The target is an addiction module toxin of the RelE/StbE family, from an unclassified member of the Parcubacteria group.

Target sequence: MSNFNILYSTAFSRDAKKLRKKDKKVTEIIETASEILQHNPFNGEQLKNIKKLVDVEKGDGQWRIRFGDYRIRYDVIGKDVALHSIKNRKDIYR

Starting nanobody, numbered sequentially along the chain: EVQLVESGGGLVQAGESLRLSCAASGSTGVPLYMGWYRQPPGKQREGVAAIFRSGRTTYAESVKGRFAISKANAKNTVYLQMNSLRPEDTAVYYCKVLLESDLYWGQGTQVTVSS

This is the structural model for those sequences.
Amino acid sequence: MSNFNILYSTAFSRDAKKLRKKDKKVTEIIETASEILQHNPFNGEQLKNIKKLVDVEKGDGQWRIRFGDYRIRYDVIGKDVALHSIKNRKDIYR
Amino acid sequence: EVQLVESGGGLVQAGESLRLSCAASGSTGVPLYMGWYRQPPGKQREGVAAIFRSGRTTYAESVKGRFAISKANAKNTVYLQMNSLRPEDTAVYYCKVLLESDLYWGQGTQVTVSS
């Protein structure tokens, strides 16, 4: 049974579009992230690739799900999972 | 290197059953998330079923009650029992496995259901 709705911010969608041009795996990563987060946004399943970040305000992406070099930041608001950003690790250092 | 080996596909008649298997080799840990996708002819790939390490399962609405996903942790293997098959279940079926933070995909196995 679906528990949560996945919402894609305008900024997330823009960043995802750019990354998909560089790496076709990005589509599959977002799809898998959405599947997992519909049912496990608070990480009750204790997946190693999901982490709650310290000292991050709600609305700023308190959670992160990782796929290889890619990080997706999200928040959980009621029954909604809001995806805020997707970044490649290499771009974080810029 | 992790490799996924899929088996169990084939040609069957409507109403019959098939059991797909996907074994992960080269892994040093238990997969966190395992699942099946399918790509029907001329259509986009869609999710079918998934199982978390805990054993909790999820299903696409179109297969609920007919398909059952399961796993054997000791073998790093995920199974898809497909009962009451219909022609619209015809597709290439792919397994997907999440190990730590990396996704791995199988090569696909053809399932064809004739009326």
């Amino acid at each position: 049974m679906s528990n949560f709705n996945i919402l894609y911010s305008t900024a997330f969608s823009r960043d995802a579009k750019k990354l998909r041009k560089k790496d076709k795996k990005v589509t599959e990563i977002i799809e898998t992230a959405s599947e997992i987060l519909q049912h496990n946004p608070f990480n009750g399943e204790q997946l190693k690739n999901i982490k709650k970040l310290v000292d991050v305000e709600k609305g700023d992406g308190q959670w992160r799900i990782r796929f290889g070099d890619y990080r997706i930041r999200y928040d959980v608001i009621g029954k909604d999972v809001a995806l805020h950003s997707i970044k490649n690790r290499k771009d974080i250092y810029r | 290197e992790v490799q996924l080996v899929e088996s169990g596909g084939g040609l069957v008649q409507a109403g019959e059953s098939l059991r797909l298997s996907c074994a992960a080799s080269g892994s040093t840990g238990v997969p966190l998330y395992m699942g099946w996708y399918r790509q029907p002819p001329g259509k986009q790939r869609e999710g079918v079923a998934a199982i978390f390490r805990s054993g909790r399962t999820t299903y696409a609405e179109s297969v609920k009650g007919r398909f059952a996903i399961s796993k054997a942790n000791a073998k790093n293997t995920v199974y898809l029992q497909m009962n009451s098959l219909r022609p619209e279940d015809t597709a290439v079926y792919y397994c997907k496995v999440l190990l730590e933070s990396d996704l791995y995909w199988g090569q696909g196995t053809q399932v064809t259901v004739s009326s």

All the structures and binding outcomes here are computed, and none has been measured.

## Round 1: p.Phe52Asn

Phe52 sits in the nanobody's CDR2 loop. Its contacts are unknown, because the starting design cannot be placed reliably on the target. Would p.Phe52Asn be preferred over this parent sequence?

No, the parent is predicted to bind better and is kept. The variant's placement is also uncertain, so contacts cannot explain the difference.

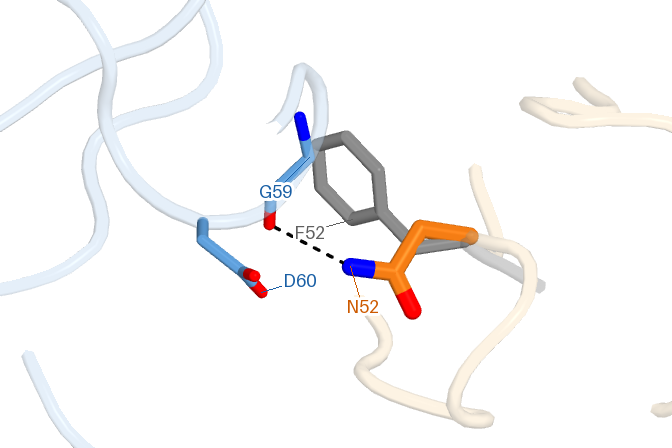
p.Phe52Asn near target Gly59 and Asp60, with the old binder laid onto the new pose (old side chain gray, new one orange, target residues blue). Dashes in these pictures mark polar contacts in a single prediction; only those that persist from model to model count as bonds in the text.

## Round 2: p.Leu32Ile and p.Leu103Asn

Neither Leu32 in CDR1 nor Leu103 in CDR3 has contacts we can trust. Do p.Leu32Ile and p.Leu103Asn together reduce affinity?

Yes, predicted affinity drops, and both are discarded. With no dependable pose, the cause remains open.

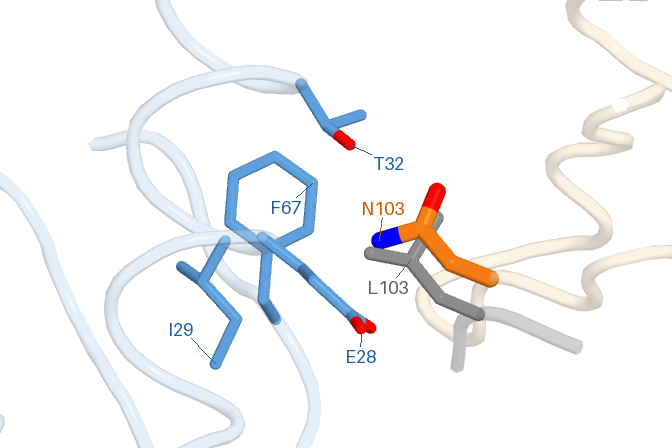
p.Leu103Asn beside target Glu28, Ile29, Thr32 and Phe67.

## Round 3: p.Thr58Asn and p.Leu103Ile

Thr58 in CDR2, like Leu103, has no established partner. What is the verdict on p.Thr58Asn with p.Leu103Ile: tighter, looser or the same?

Tighter, by prediction, and this becomes the parent sequence. A credible pose emerges, with binder Asn58 against target His39 and binder Ile103 nestled among target Glu28, Ile29, Thr32 and Phe67. Isoleucine branches closer to the backbone than leucine and may fit this partly hydrophobic patch better, though either substitution could be responsible.

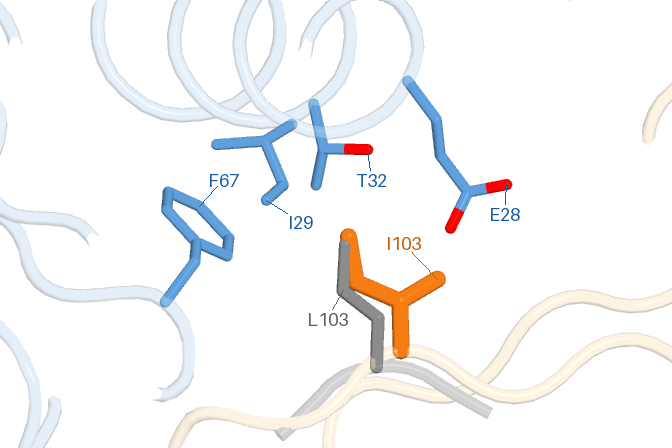
p.Leu103Ile beside target Glu28, Ile29, Thr32 and Phe67.

## Round 4: p.Ser101Val

In CDR3, Ser101 lies against target Arg66 and Phe67 and hydrogen-bonds to Arg66 and the Gly68 backbone. Its own backbone also bonds to that of Gly68. Would p.Ser101Val be preferred for engaging the target?

No, neither version is predicted to bind better, so serine stays. Valine keeps the backbone pairing and touches target Asn49 and Arg66, but gives up Phe67 and the side-chain hydrogen bonds. Those bonds may be worth little, or the new packing may offset them.

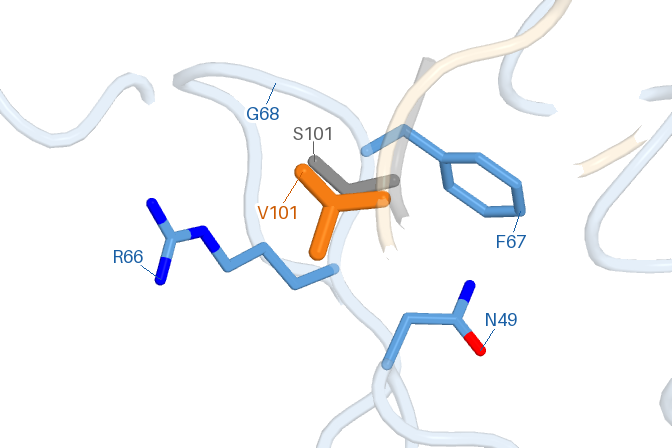
p.Ser101Val with target Asn49, Arg66, Phe67 and Gly68.

## Round 5: p.Arg53Ile

Arg53 in CDR2 makes no consistent contact with the target. Does p.Arg53Ile reduce affinity?

No, predicted affinity rises sharply, and the variant becomes the parent sequence. Ile53 only grazes target Glu45 and Leu47, hardly enough to explain the gain. However, its neighbor Phe52 now reaches target Ile36, so replacing the long, charged arginine may help the loop settle against the target.

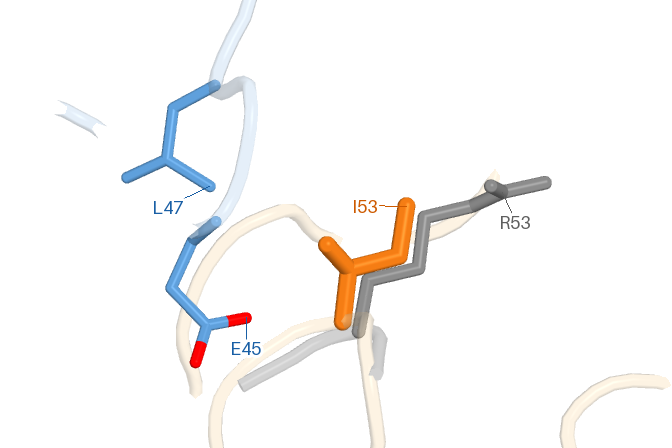
p.Arg53Ile near target Glu45 and Leu47.

## Round 6: p.Arg56Tyr and p.Ser101His

Arg56 in CDR2 forms a salt bridge with target Glu45, rests on His39 and hydrogen-bonds to the His39 backbone. Binder Ser101 holds target Arg66, Phe67 and Gly68. Is binding tighter, looser or the same with p.Arg56Tyr and p.Ser101His?

Far looser in the prediction, so the parent stands. The nanobody no longer has a reliable pose. Losing the salt bridge or crowding the interface with rings could each contribute.

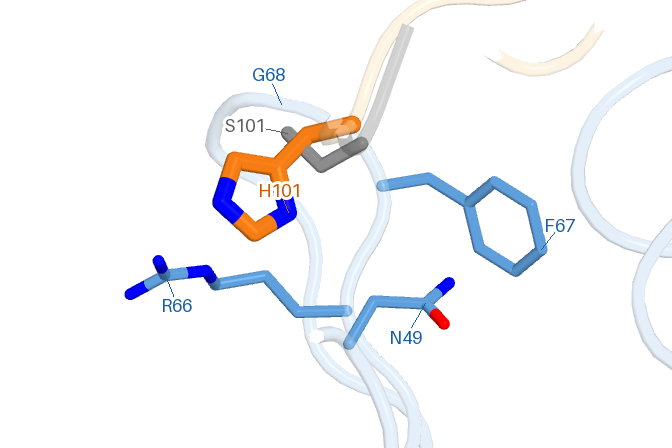
p.Ser101His with target Asn49, Arg66, Phe67 and Gly68.

## Round 7: p.Arg56Lys

Here only binder Arg56, the partner of target His39 and Glu45, changes. Would p.Arg56Lys be preferred over the parent sequence?

No, the parent is expected to bind better and is retained. Lysine lies against target Glu45 and preserves the salt bridge, but loses both interactions with His39. Arginine's broad guanidinium group apparently offers something beyond positive charge.

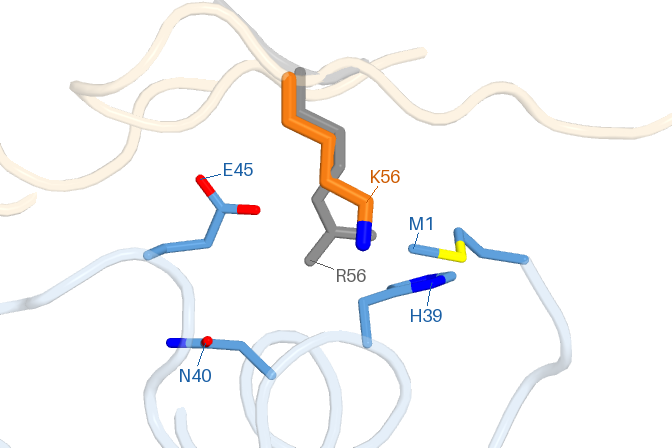
p.Arg56Lys with target His39, Asn40 and Glu45.

## Round 8: p.Phe52Val and p.Ser101Gln

Binder Phe52 spans target Ile36, His39, Asn40, Glu45 and Leu47, while binder Ser101 meets Arg66 through Gly68. Do p.Phe52Val and p.Ser101Gln reduce affinity?

Yes, computed affinity falls steeply, and neither is kept. The pose becomes uncertain. Valine probably cannot cover the surface that the ring does, and glutamine may be too long for its site, but the effects cannot be separated.

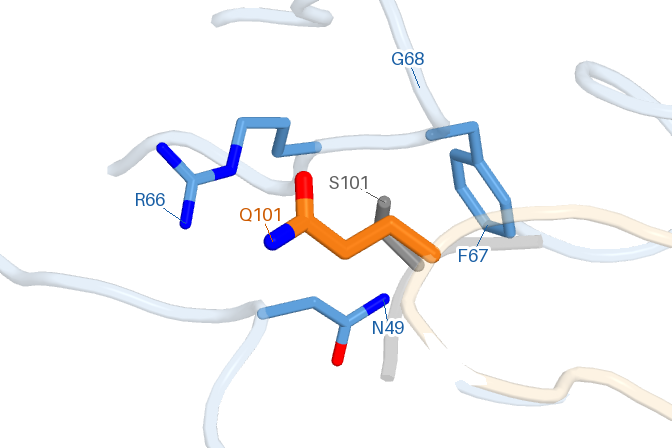
p.Ser101Gln with target Asn49, Arg66, Phe67 and Gly68.

## Round 9: p.Phe52Met and p.Ile53Val

In CDR2, Phe52 bridges the target's Ile36 and His39 helix and the following loop, where binder Ile53 brushes Glu45 and Leu47. Do p.Phe52Met and p.Ile53Val make binding tighter, looser or the same?

Much looser, as modelled, so the parent carries on. Met52 retains target Ile36 and Glu45 but loses His39, Asn40 and Leu47. Val53 makes the same faint contacts as isoleucine, and binder Tyr33 gains a hydrogen bond to target Glu35. The missing ring is the likelier cause, although it is not tested alone.

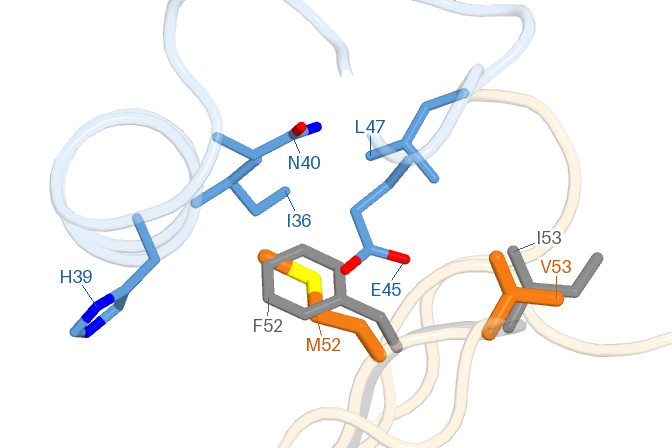
p.Phe52Met and p.Ile53Val with target Ile36, His39, Asn40, Glu45 and Leu47.

## Round 10: p.Glu100Leu and p.Ser101Glu

In CDR3, Glu100 just reaches target Asn49, and Ser101 bonds to target Arg66 and Gly68. Would a variant with p.Glu100Leu and p.Ser101Glu be preferred?

No, the parent sequence is predicted to bind far better and stays. Glu101 gains a salt bridge to target Arg66 and keeps the packing and backbone pairing, but loses serine's side-chain bond to Gly68. Leu100 finds no lasting partner, and binder Leu32 comes away from target Leu47. A new charge pair seemingly cannot make up for the disturbance around it.

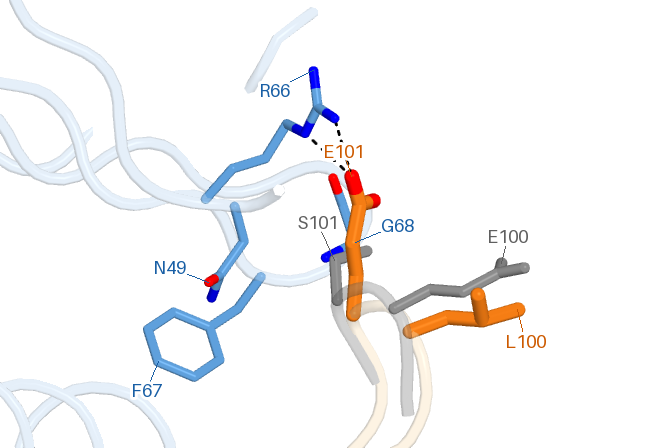
p.Ser101Glu and p.Glu100Leu with target Asn49, Arg66, Phe67 and Gly68.

## Round 11: Four substitutions in CDR1 and CDR2

Binder Tyr33 leans on target Ile36. In CDR2, Ile53 skims target Glu45 and Leu47, Ser54 hydrogen-bonds to Glu45, and Arg56 holds His39 and Glu45. Do p.Tyr33Trp, p.Ile53Val, p.Ser54Thr and p.Arg56Pro reduce affinity?

Yes, modelled affinity decreases, and the set is dropped. Trp33 adds contact with target Glu35, Val53 brushes only Leu47, and Thr54 keeps the Glu45 bond while adding packing. Pro56 touches Glu45 but loses the salt bridge and His39, which plausibly outweighs those additions.

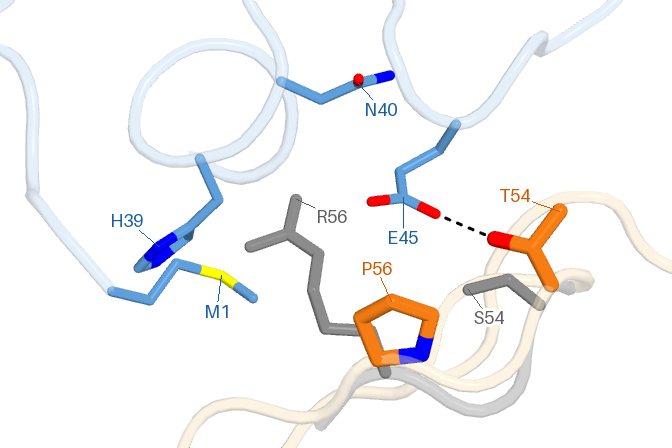
p.Arg56Pro and p.Ser54Thr with target His39, Asn40 and Glu45.

## Round 12: Substitutions in all three loops

Binder Tyr33, Asn58 and Leu98 touch target Ile36, His39 and Phe67 respectively, and binder Ser101 lies along Arg66 through Gly68. What is the verdict on p.Tyr33Leu, p.Asn58Gln, p.Leu98Arg and p.Ser101Lys: tighter, looser or the same?

Far looser by prediction, leaving the parent in place. No trustworthy pose remains. Two new positive charges near target Arg66 and the hydrophobic Phe67 are reasonable suspects, but any of the four substitutions could matter.

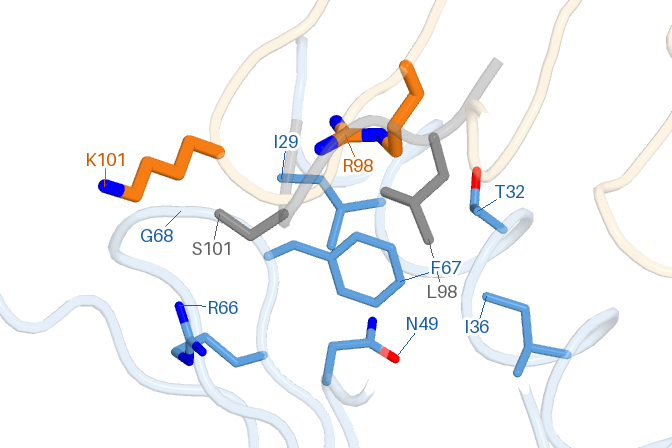
p.Ser101Lys and p.Leu98Arg with target residues including Ile36, Arg66, Phe67 and Gly68.

## Round 13: p.Phe52Gly and p.Ser101Ala

Binder Phe52 covers the patch around target Ile36 and Leu47, and binder Ser101 bonds to Arg66 and Gly68. Would p.Phe52Gly with p.Ser101Ala be preferred over the parent sequence?

No, the parent is computed to bind much better and is kept. The variant cannot be placed with confidence. Since valine at 101 manages without a hydroxyl, removing the ring at 52 looks like the larger problem.

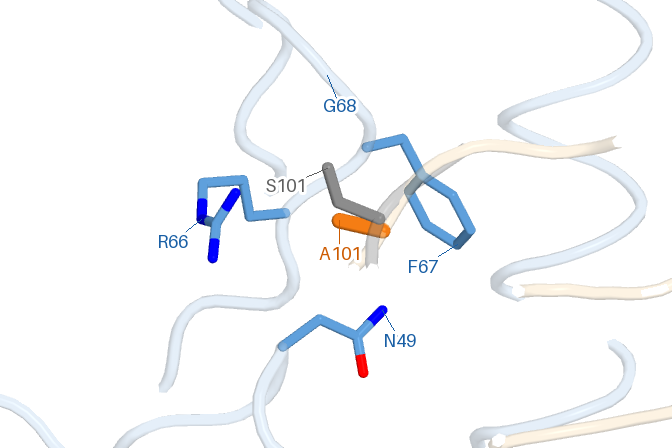
p.Ser101Ala with target Asn49, Arg66, Phe67 and Gly68.

## Round 14: Positions 30, 54, 56 and 57

Val30 in CDR1 and Thr57 in CDR2 have no stable target contacts. Binder Ser54 bonds to target Glu45, and binder Arg56 engages both Glu45 and His39. Do p.Val30Thr, p.Ser54Thr, p.Arg56Lys and p.Thr57Ala reduce affinity?

No, predicted affinity increases, and all four enter the parent sequence. Thr54 and Lys56 both press against target Glu45, keeping the hydrogen bond and salt bridge, while binder Tyr33 gains a hydrogen bond to target Glu35. Thr30 and Ala57 still lack steady partners.

Lysine again gives up His39, and it is unfavorable alone, so the other substitutions apparently compensate. Thr54's extra methyl group may help, but it also appears in round 11's discarded set and is never isolated.

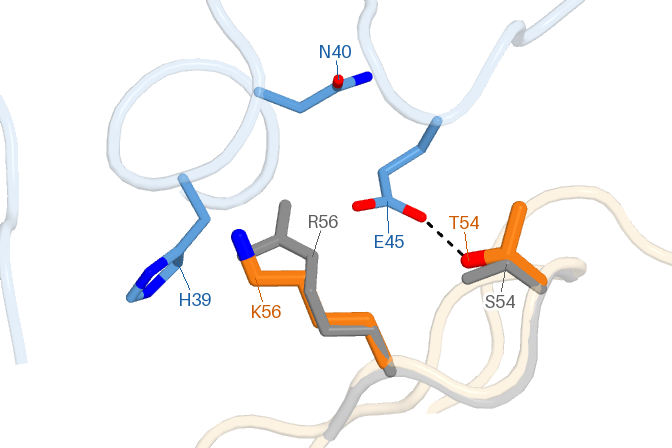
p.Arg56Lys and p.Ser54Thr with target His39, Asn40 and Glu45.

## Round 15: p.Leu32Asp

Leu32 in CDR1 rests against Leu47 and Asn49 in a target loop. Does p.Leu32Asp make binding tighter, looser or the same?

About the same in the model, so leucine stays. Asp32 touches target Leu47 and Lys48, forming a salt bridge with Lys48 and a hydrogen bond to its backbone. Binder Thr30 adds a backbone hydrogen bond to Lys48, but framework Trp105 loses its packing against target Glu28. That loss and the cost of stripping water from aspartate may cancel the gains.

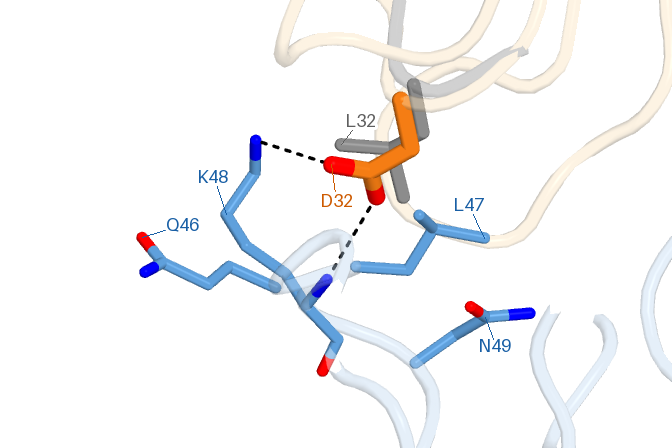
p.Leu32Asp with target Gln46, Leu47, Lys48 and Asn49.

## Round 16: p.Ser101Thr

Binder Ser101 still touches target Arg66 and Phe67 and bonds to Arg66 and Gly68. Would p.Ser101Thr be preferred for engaging the target?

No, the two are predicted to bind about equally, and the parent is unchanged. Threonine keeps everything except the hydrogen bond to Arg66. As with valine, that bond appears dispensable.

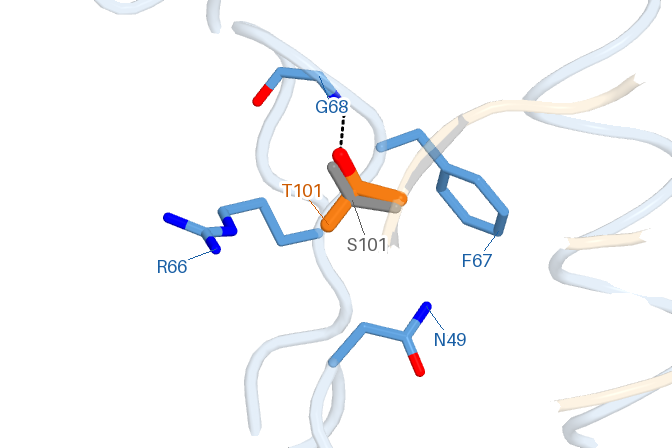
p.Ser101Thr with target Asn49, Arg66, Phe67 and Gly68.

## What this target wants from a binder

The best design comes from round 14: EVQLVESGGGLVQAGESLRLSCAASGSTGTPLYMGWYRQPPGKQREGVAAIFITGKANYAESVKGRFAISKANAKNTVYLQMNSLRPEDTAVYYCKVLLESDIYWGQGTQVTVSS

It carries p.Val30Thr, p.Arg53Ile, p.Ser54Thr, p.Arg56Lys, p.Thr57Ala, p.Thr58Asn and p.Leu103Ile. Its interface is confidently modelled, and it is predicted to bind far better than the starting nanobody.

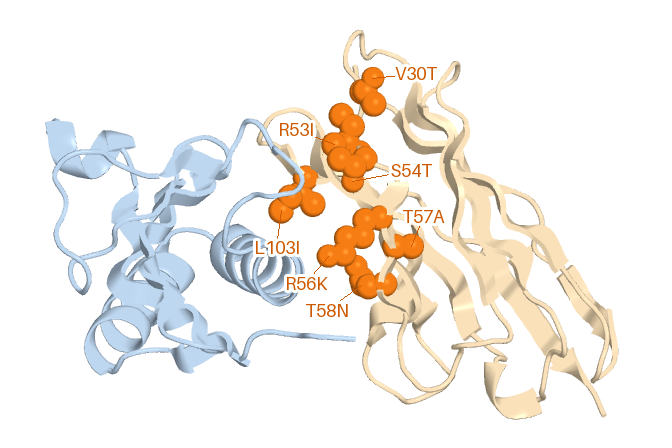
The final complex, with the target in pale blue, the binder in pale orange and side chains that differ from the start as orange spheres.

The predictions favor well-fitted hydrophobic side chains at two sites. Binder Phe52 spreads its aromatic ring across target Ile36, His39, Asn40, Glu45 and Leu47, with isoleucine strongly preferred over arginine next door at 53. Binder Leu98 and Ile103 meet target Phe67, and Ile103 also reaches the helix at Glu28, Ile29 and Thr32.

Around these sites, the favored design answers the target's acidic residues with hydrogen-bond donors and positive charges. Binder Thr54 and Lys56 meet target Glu45, binder Tyr33, Tyr37 and Lys96 meet Glu35, and binder Trp105 meets Glu28. Binder Asn58 covers target His39. At binder position 101, which pairs backbones with target Gly68, compact serine, threonine and valine all serve, while position 32 accepts leucine or aspartate.

The predictions argue against replacing Phe52, removing the positive charge at 56, or putting long or bulky residues at 101, though most of that evidence comes from combined substitutions. They also give no automatic reward for an extra salt bridge, particularly when packing is lost elsewhere.